# An antibody Fv against a Trifolium EH domain protein

The starting design is an antibody Fv modeled across helices and adjoining loops of EH domain-containing protein 1-like from Trifolium. All structures here are computed, so read every effect on binding as a prediction rather than a measurement.

Target sequence: MKTENRSKEETATYQEWFNIADSDGDGRISGNEATKFFALSNLSRSQLKQLWALADNKRQGFLGFSEFVTAMQVLPS

Starting design: VH: EVQLVESGGGLVQPGGSLRLSCAASEISISDYLMRWVRQAPGKGLEWVSDIFSDGSTSYADSVKGRFSISRDNSKNTMYLQMSDLRAEDTAVYYCARLAPYNDRGMDVWGQGTTVTVSS VL: DIQMTQSPASLSASVGDRVTISCQASQDIYFFLNWYQHKPGRAPKLLIFDLDDLHTGVPSRFSGSGSGTHFTLTISSLQPEDIATYYCLQTSKYPYTFGGGTKVEIK

In silico complex, binder last:
Amino acid sequence: MKTENRSKEETATYQEWFNIADSDGDGRISGNEATKFFALSNLSRSQLKQLWALADNKRQGFLGFSEFVTAMQVLPS
Amino acid sequence: EVQLVESGGGLVQPGGSLRLSCAASEISISDYLMRWVRQAPGKGLEWVSDIFSDGSTSYADSVKGRFSISRDNSKNTMYLQMSDLRAEDTAVYYCARLAPYNDRGMDVWGQGTTVTVSS
Amino acid sequence: DIQMTQSPASLSASVGDRVTISCQASQDIYFFLNWYQHKPGRAPKLLIFDLDDLHTGVPSRFSGSGSGTHFTLTISSLQPEDIATYYCLQTSKYPYTFGGGTKVEIK
């Protein structure tokens, strides 16, 4: 596995967004929470399904921090 | 063909215990999210518990603290240890696998094992 | 918890009829809705996942649709082998919850 170096500042920013998306604070972003958060990205339902499938690669039904960062990195700015 | 076979059901008094087993063939259960779903007489389906591929677990509120899901990878078998059983736990218990790829549903199910809690 | 309400509880239709089964969620579940078919004495069977995606091997007469909190399963031309109880399942948030089921019979 290729390890990416991530600045402390970038990690802190993603952590802040993760905390916002994780509205019940359990360290897991449910499909509801993730889709509600990504609704601001003007994606179609098909695109949201693809984004969710990519992010939840373990098929667990929620996102942890690393999975959330993966989703954030593939979103259009 | 992938198959799941449940066993261990039976008649038990309230407050008693049972352990259900789900033996898998042609897959390694550690590669998948595995799930227990139950159906009480005359009722619909109810999710009970999951064990994830990394070994972490999740439970329905109605069984939390009384049921424990586990697996033994060397026997390719998942378990549901049920304790402090109540009348409302009477049901047919199914095990299921969550599909590994794009099909995000329970694509393989066992035929079920019956648990009856009666005094 | 997200409550799922199915309607009707049962229905009776003729072979060849179009059949529609409804499922309502107590909150927005987006596309996180699956449909299962359950025949007595058999294991449940996956029909539709993620709202409208057909599971491999399921006949094309089955389709799913909906958005937000209201979803439908449609059988475009009912066949004798479709006698079963049908369940929706939301997978948007734990605990995952099923609808109460819709029993489909042939007249």

HC and LC mark the binder's heavy and light chains, each numbered sequentially, and residues without either prefix belong to the target.

The LC covers the helices. LC F31 lies against R45, L48, K49 and W52, LC F32 against G31 and W52, and LC Y30 along N32, T35 and K36. In CDR-L2, LC D52 forms salt bridges with R45 and K49, and LC D53 with K49. LC S92 hydrogen-bonds to G31 and N32. The HC meets a target loop, with HC L33, HC F52 and HC L98 gathered around R59, Q60 and F62.

## Step 1: LC D50L

The mutant underperforms the starting design in silico. LC D50, in CDR-L2, rests against K49 and makes a backbone hydrogen bond to it. Leucine yields no reliable pose, so its contacts are unknown, but removing an acid beside a lysine is a plausible cost.

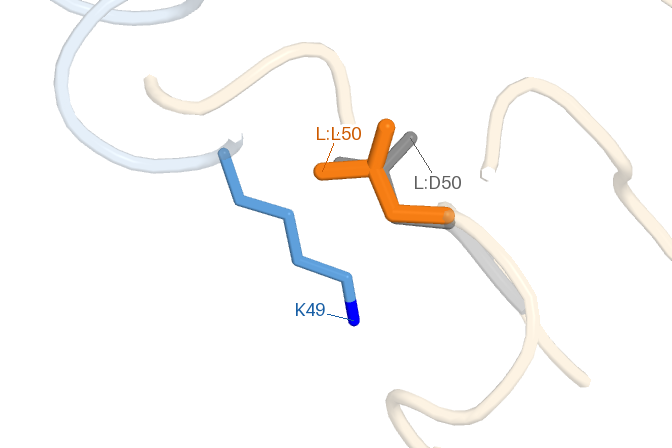
LC D50L beside target K49, with the old side chain in gray, the new one in orange and target residues in blue. These views use one predicted model apiece and draw its polar contacts as dashes; the discussion ignores those that don't recur across predictions.

## Step 2: LC K93N

Predicted affinity is essentially unchanged. LC K93, in CDR-L3, leans on S30, which the shorter asparagine only grazes. That contact appears to contribute little, and the starting design remains the current lead.

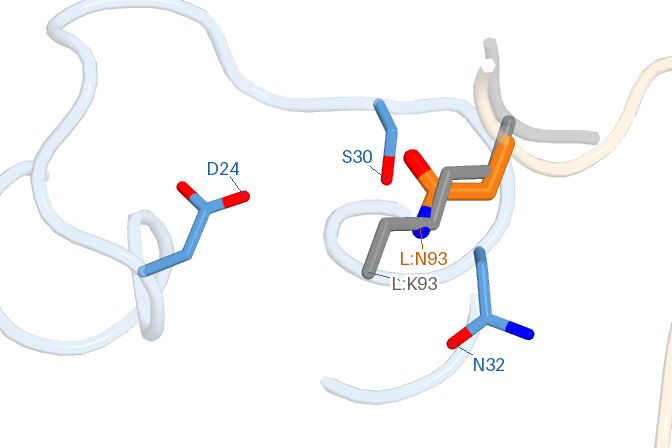
LC K93N with target D24, S30 and N32.

## Step 3: LC D52K

This mutation is strongly disfavored by the calculation. The aspartate pairs with R45 and K49, and its replacement leaves no trustworthy model of the complex. Lysine probably turns attraction into repulsion on this basic helix.

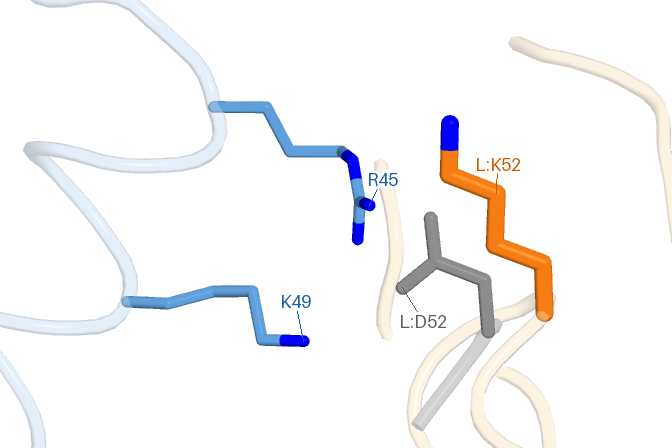
LC D52K next to target R45 and K49.

## Step 4: LC Y30S + LC L51A

The pair scores about level with the current lead and is not kept. In CDR-L1, serine retains the tyrosine's contact with T35 but gives up N32 and K36. In CDR-L2, alanine hardly reaches R45, which the leucine lay against. LC F31 also loses R45 and W52, and HC F52 loses F62, while LC S92 gains a hydrogen bond to the N32 backbone. The contacts do not make clear why so much lost packing costs so little.

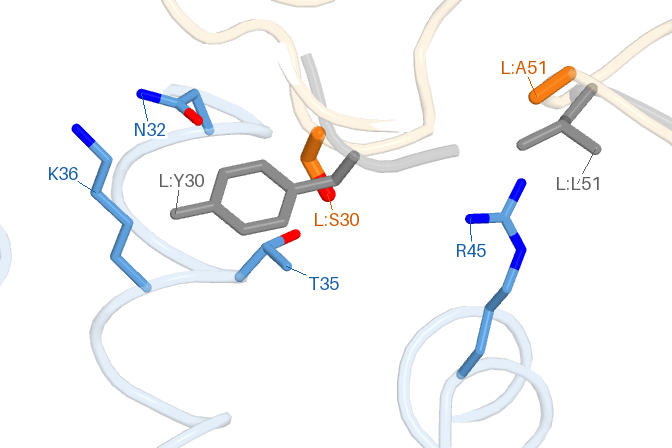
LC Y30S + LC L51A with target N32, T35, K36 and R45.

## Step 5: LC Y96A

Predicted affinity falls. LC Y96, in CDR-L3, only brushes Q60 and G61, yet the alanine variant has no dependable pose. Such light contact hardly explains the loss. The ring may instead support the binder itself, since this position usually lies where HC and LC meet.

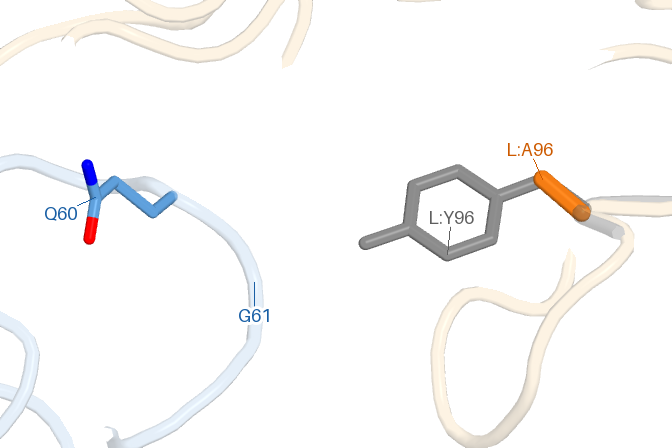
LC Y96A near target Q60 and G61.

## Step 6: LC Y30F + LC K93R

The calculation is largely indifferent to this pair, and the current lead stands. Phenylalanine covers N32, T35 and K36 as tyrosine does, suggesting that the hydroxyl is dispensable. Arginine trades the lysine's contact with S30 for one with N32 and a salt bridge to D24. A new ion pair need not bring a net gain, perhaps because exposed charges are already well satisfied by water.

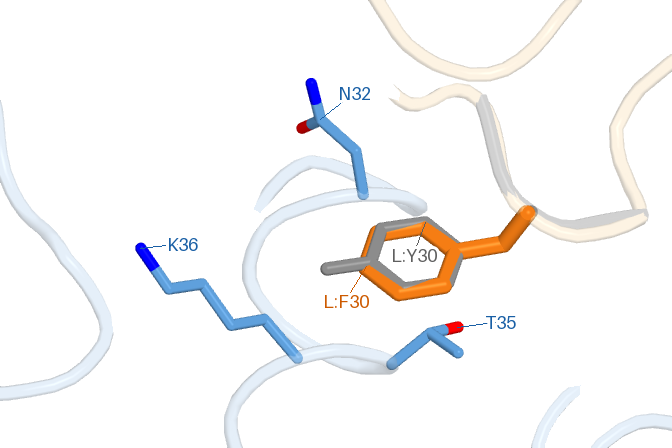
LC Y30F with target N32, T35 and K36.

## Step 7: LC Y96L

Leucine scores far below the current lead. The tyrosine's light touch on Q60 and G61 again gives way to an uncertain pose. Hydrophobic bulk alone appears unable to replace it, so the flat ring or its hydroxyl may matter.

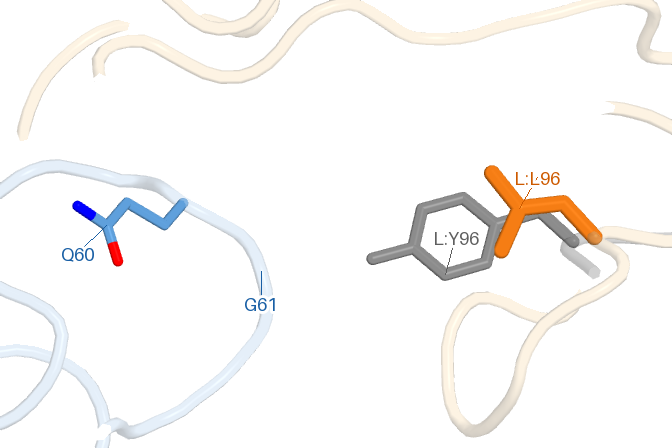
LC Y96L near target Q60 and G61.

## Step 8: LC S92L

Predicted affinity falls sharply. LC S92 holds CDR-L3 close to the start of a target helix, with backbone-to-backbone hydrogen bonds to G31 and N32 and further hydrogen bonding and packing at N32. No convincing pose emerges with leucine. It lacks the hydroxyl and is probably too large to let the backbones approach so closely.

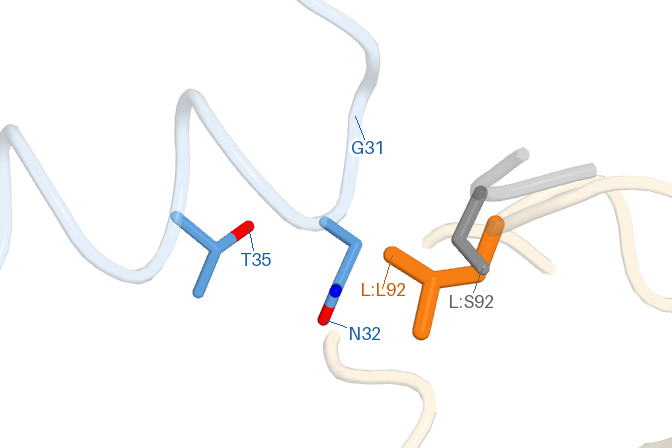
LC S92L with target G31, N32 and T35.

## Step 9: LC Y94R

This variant outperforms the starting design in silico by a wide margin and becomes the current lead. The CDR-L3 tyrosine merely skims Q60, whereas arginine hydrogen-bonds to the Q60 backbone. Its long, flexible side chain carries donors well suited to a carbonyl in a loop. Neighboring LC K93 also gains a salt bridge with E33, so the benefit may be shared along CDR-L3.

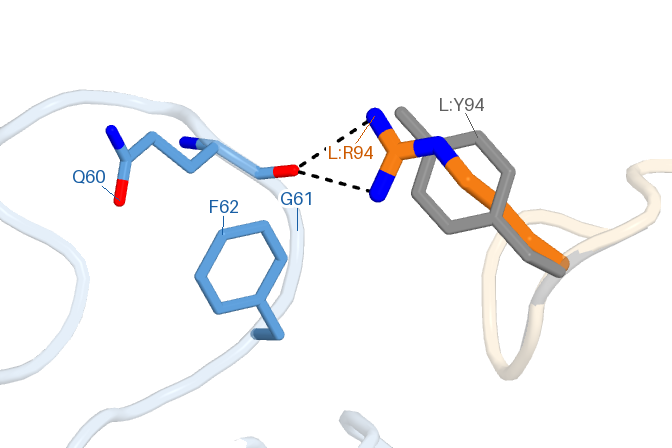
LC Y94R with target Q60, G61 and F62.

## Step 10: LC L51A

Predicted affinity is far lower than for the current lead. Leucine lies against R45, and with alanine the complex cannot be placed with confidence. The same mutation was tolerated in step 4, alongside LC Y30S and before LC Y94R. The value of this packing therefore seems to depend on the rest of the binder.

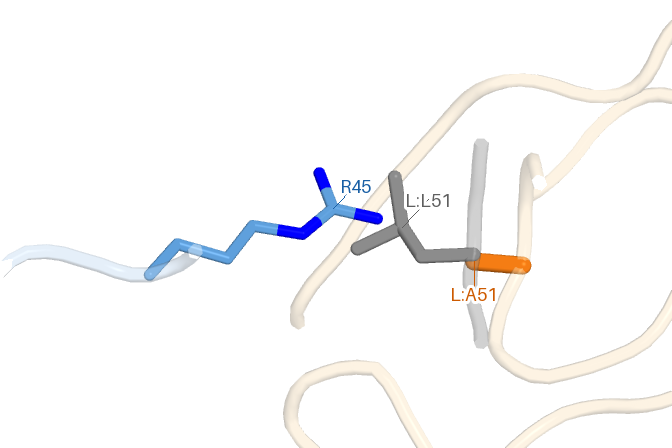
LC L51A beside target R45.

## Step 11: LC Y96Q

The calculation heavily disfavors glutamine. It makes no lasting target contact where tyrosine brushes Q60 and G61. HC R104 gains contact with A53, but LC S92 loses its packing against N32 and LC K93 its salt bridge with E33. Small, aliphatic and polar replacements have all underperformed in silico, consistent with the tyrosine holding CDR-L3 in shape.

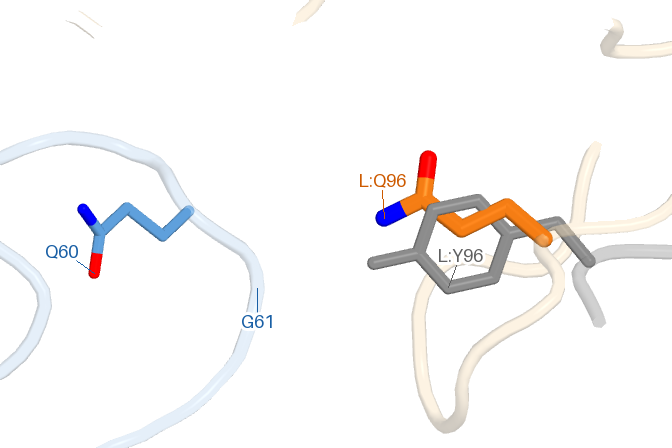
LC Y96Q near target Q60 and G61.

## Step 12: HC S53E

Predicted affinity rises, and this variant takes over as the current lead. The CDR-H2 serine has no persistent contact with the target, while glutamate just reaches K58. No salt bridge appears in this model, but an acid near the basic K58 and R59 plausibly helps through longer-range attraction.

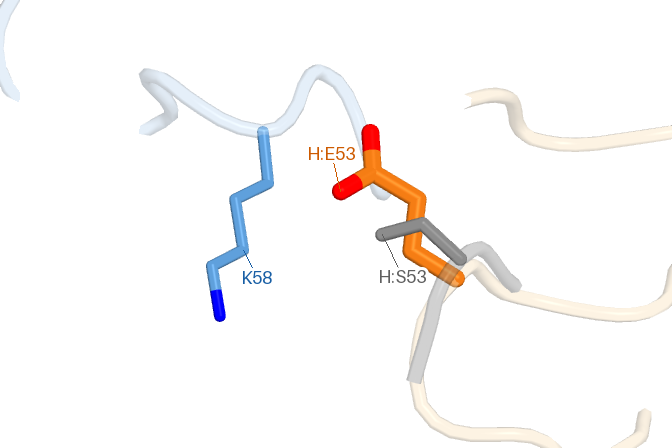
HC S53E near target K58.

## Step 13: LC Y30S + LC H55E

Together these mutations score well below the current lead, a large loss. Serine touches and hydrogen-bonds to T35 but drops the tyrosine's contacts with N32 and K36. Neither histidine nor glutamate at LC 55, in CDR-L2, engages the target consistently. LC S92 exchanges packing against N32 for a hydrogen bond to its backbone, LC K93 leaves S30, and HC R104 loses a salt bridge with D56. Since LC Y30S was tolerated in step 4, an indirect effect of LC H55E is possible, but neither mutation is tested alone.

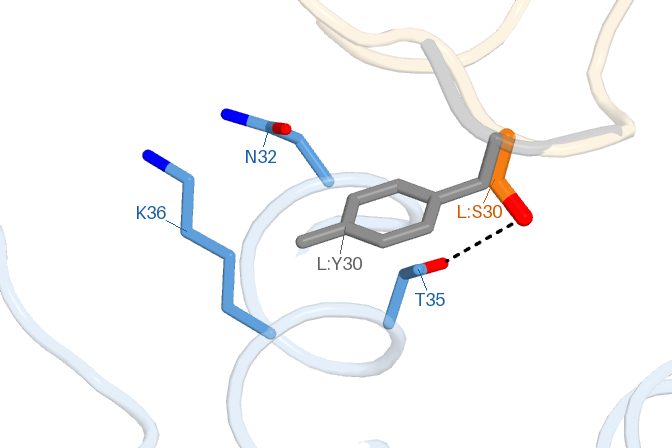
LC Y30S with target N32, T35 and K36.

## Step 14: LC F32L + LC D50Y

This combination underperforms the current lead in silico. In CDR-L1, leucine still meets G31 and W52. Tyrosine preserves the aspartate's backbone hydrogen bond and packing at K49 and also reaches W52. HC R104 shifts from W52 to A53, where it hydrogen-bonds to the backbone, LC F31 gains T35, and LC K93 loses its salt bridge with E33.

The added contacts bring no predicted benefit. Losing the acid near K49 would fit step 1, though losing an aromatic ring against W52 could matter as well.

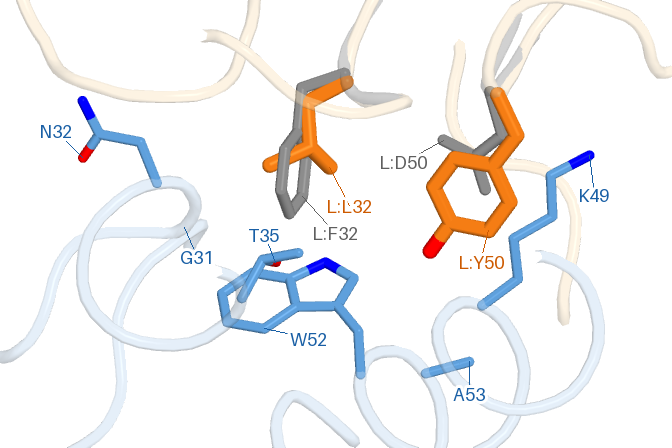
LC F32L + LC D50Y with target G31, N32, T35, K49, W52 and A53.

## Step 15: HC M106K + LC Y30S

The pair is favored by the calculation, and both mutations enter the current lead. HC 106, in CDR-H3, has no stable target contact as either methionine or lysine, and LC S30 again keeps only T35. The gains appear in CDR-H2, where HC F52 meets R28 and HC E53 now lies against K58 and forms a salt bridge with it. Meanwhile HC R104 loses W52 and D56, and LC D52 loses its salt bridge with R45.

The Fv may be settling differently, toward the target's basic loops. Neither mutation can take the credit alone, particularly as LC Y30S has now accompanied neutral, unfavorable and favorable results.

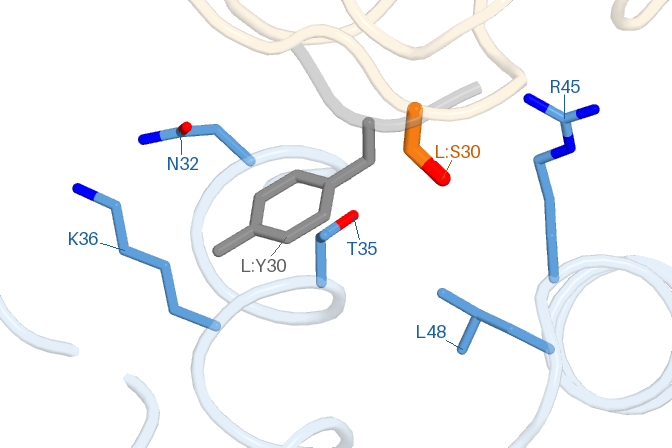
LC Y30S with target N32, T35, K36, R45 and L48.

## Step 16: LC D28R

Predicted affinity holds about steady, so the current lead is retained. Both aspartate and arginine at this CDR-L1 position only graze N32. Tolerance of a charge reversal suggests a position at the rim of the interface.

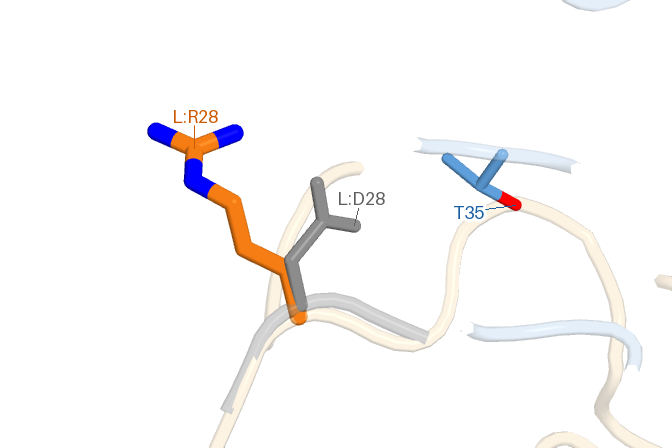
LC D28R with target T35.

## The resulting design

The best design overall is that of step 15, carrying LC Y94R + HC S53E + HC M106K + LC Y30S. Its predicted affinity is far higher than the starting design's, and its interface is modeled with confidence.

Final design: VH: EVQLVESGGGLVQPGGSLRLSCAASEISISDYLMRWVRQAPGKGLEWVSDIFEDGSTSYADSVKGRFSISRDNSKNTMYLQMSDLRAEDTAVYYCARLAPYNDRGKDVWGQGTTVTVSS VL: DIQMTQSPASLSASVGDRVTISCQASQDISFFLNWYQHKPGRAPKLLIFDLDDLHTGVPSRFSGSGSGTHFTLTISSLQPEDIATYYCLQTSKRPYTFGGGTKVEIK

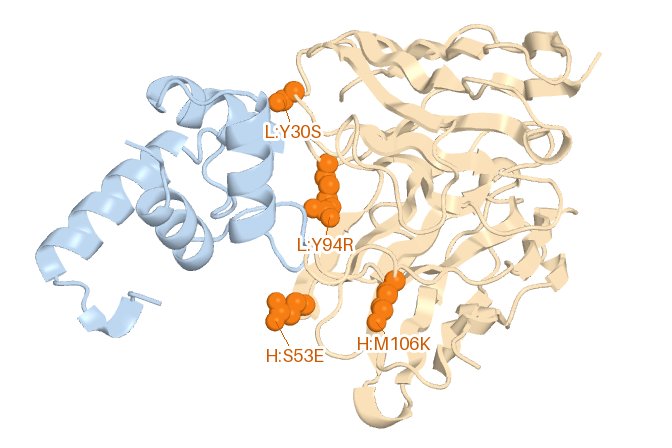
The whole final complex, with the target in pale blue, the binder in pale orange and side chains that differ from the start as orange spheres.

## What the predictions favor for this target

On the helices, the predictions favor acids near K49 and aromatic packing around W52. LC D52 and LC D53 form salt bridges with K49, with LC D50 alongside. LC F31 and LC F32 cover W52, although neither is tested alone, and LC L51 lies against R45. At G31 and N32, the small LC S92 allows backbone pairing.

On the loops, the favored features are a long hydrogen-bond donor at LC 94 for the Q60 backbone and an acid at HC 53 for K58. The final model also pairs HC D54 with R28 and HC D107 with R59, and lays HC Y101 across W52, A53, D56, N57 and R59, though no step probes these positions. HC K106 and LC S30 are supported only as a pair.

The calculations argue against a positive charge at LC 52, removing the acid at LC 50, adding bulk at LC 92 and trimming LC L51 on its own. They also favor keeping LC Y96 despite its minimal target contact. LC 28 and LC 93 look more permissive, with no predicted gain from the mutations tried there.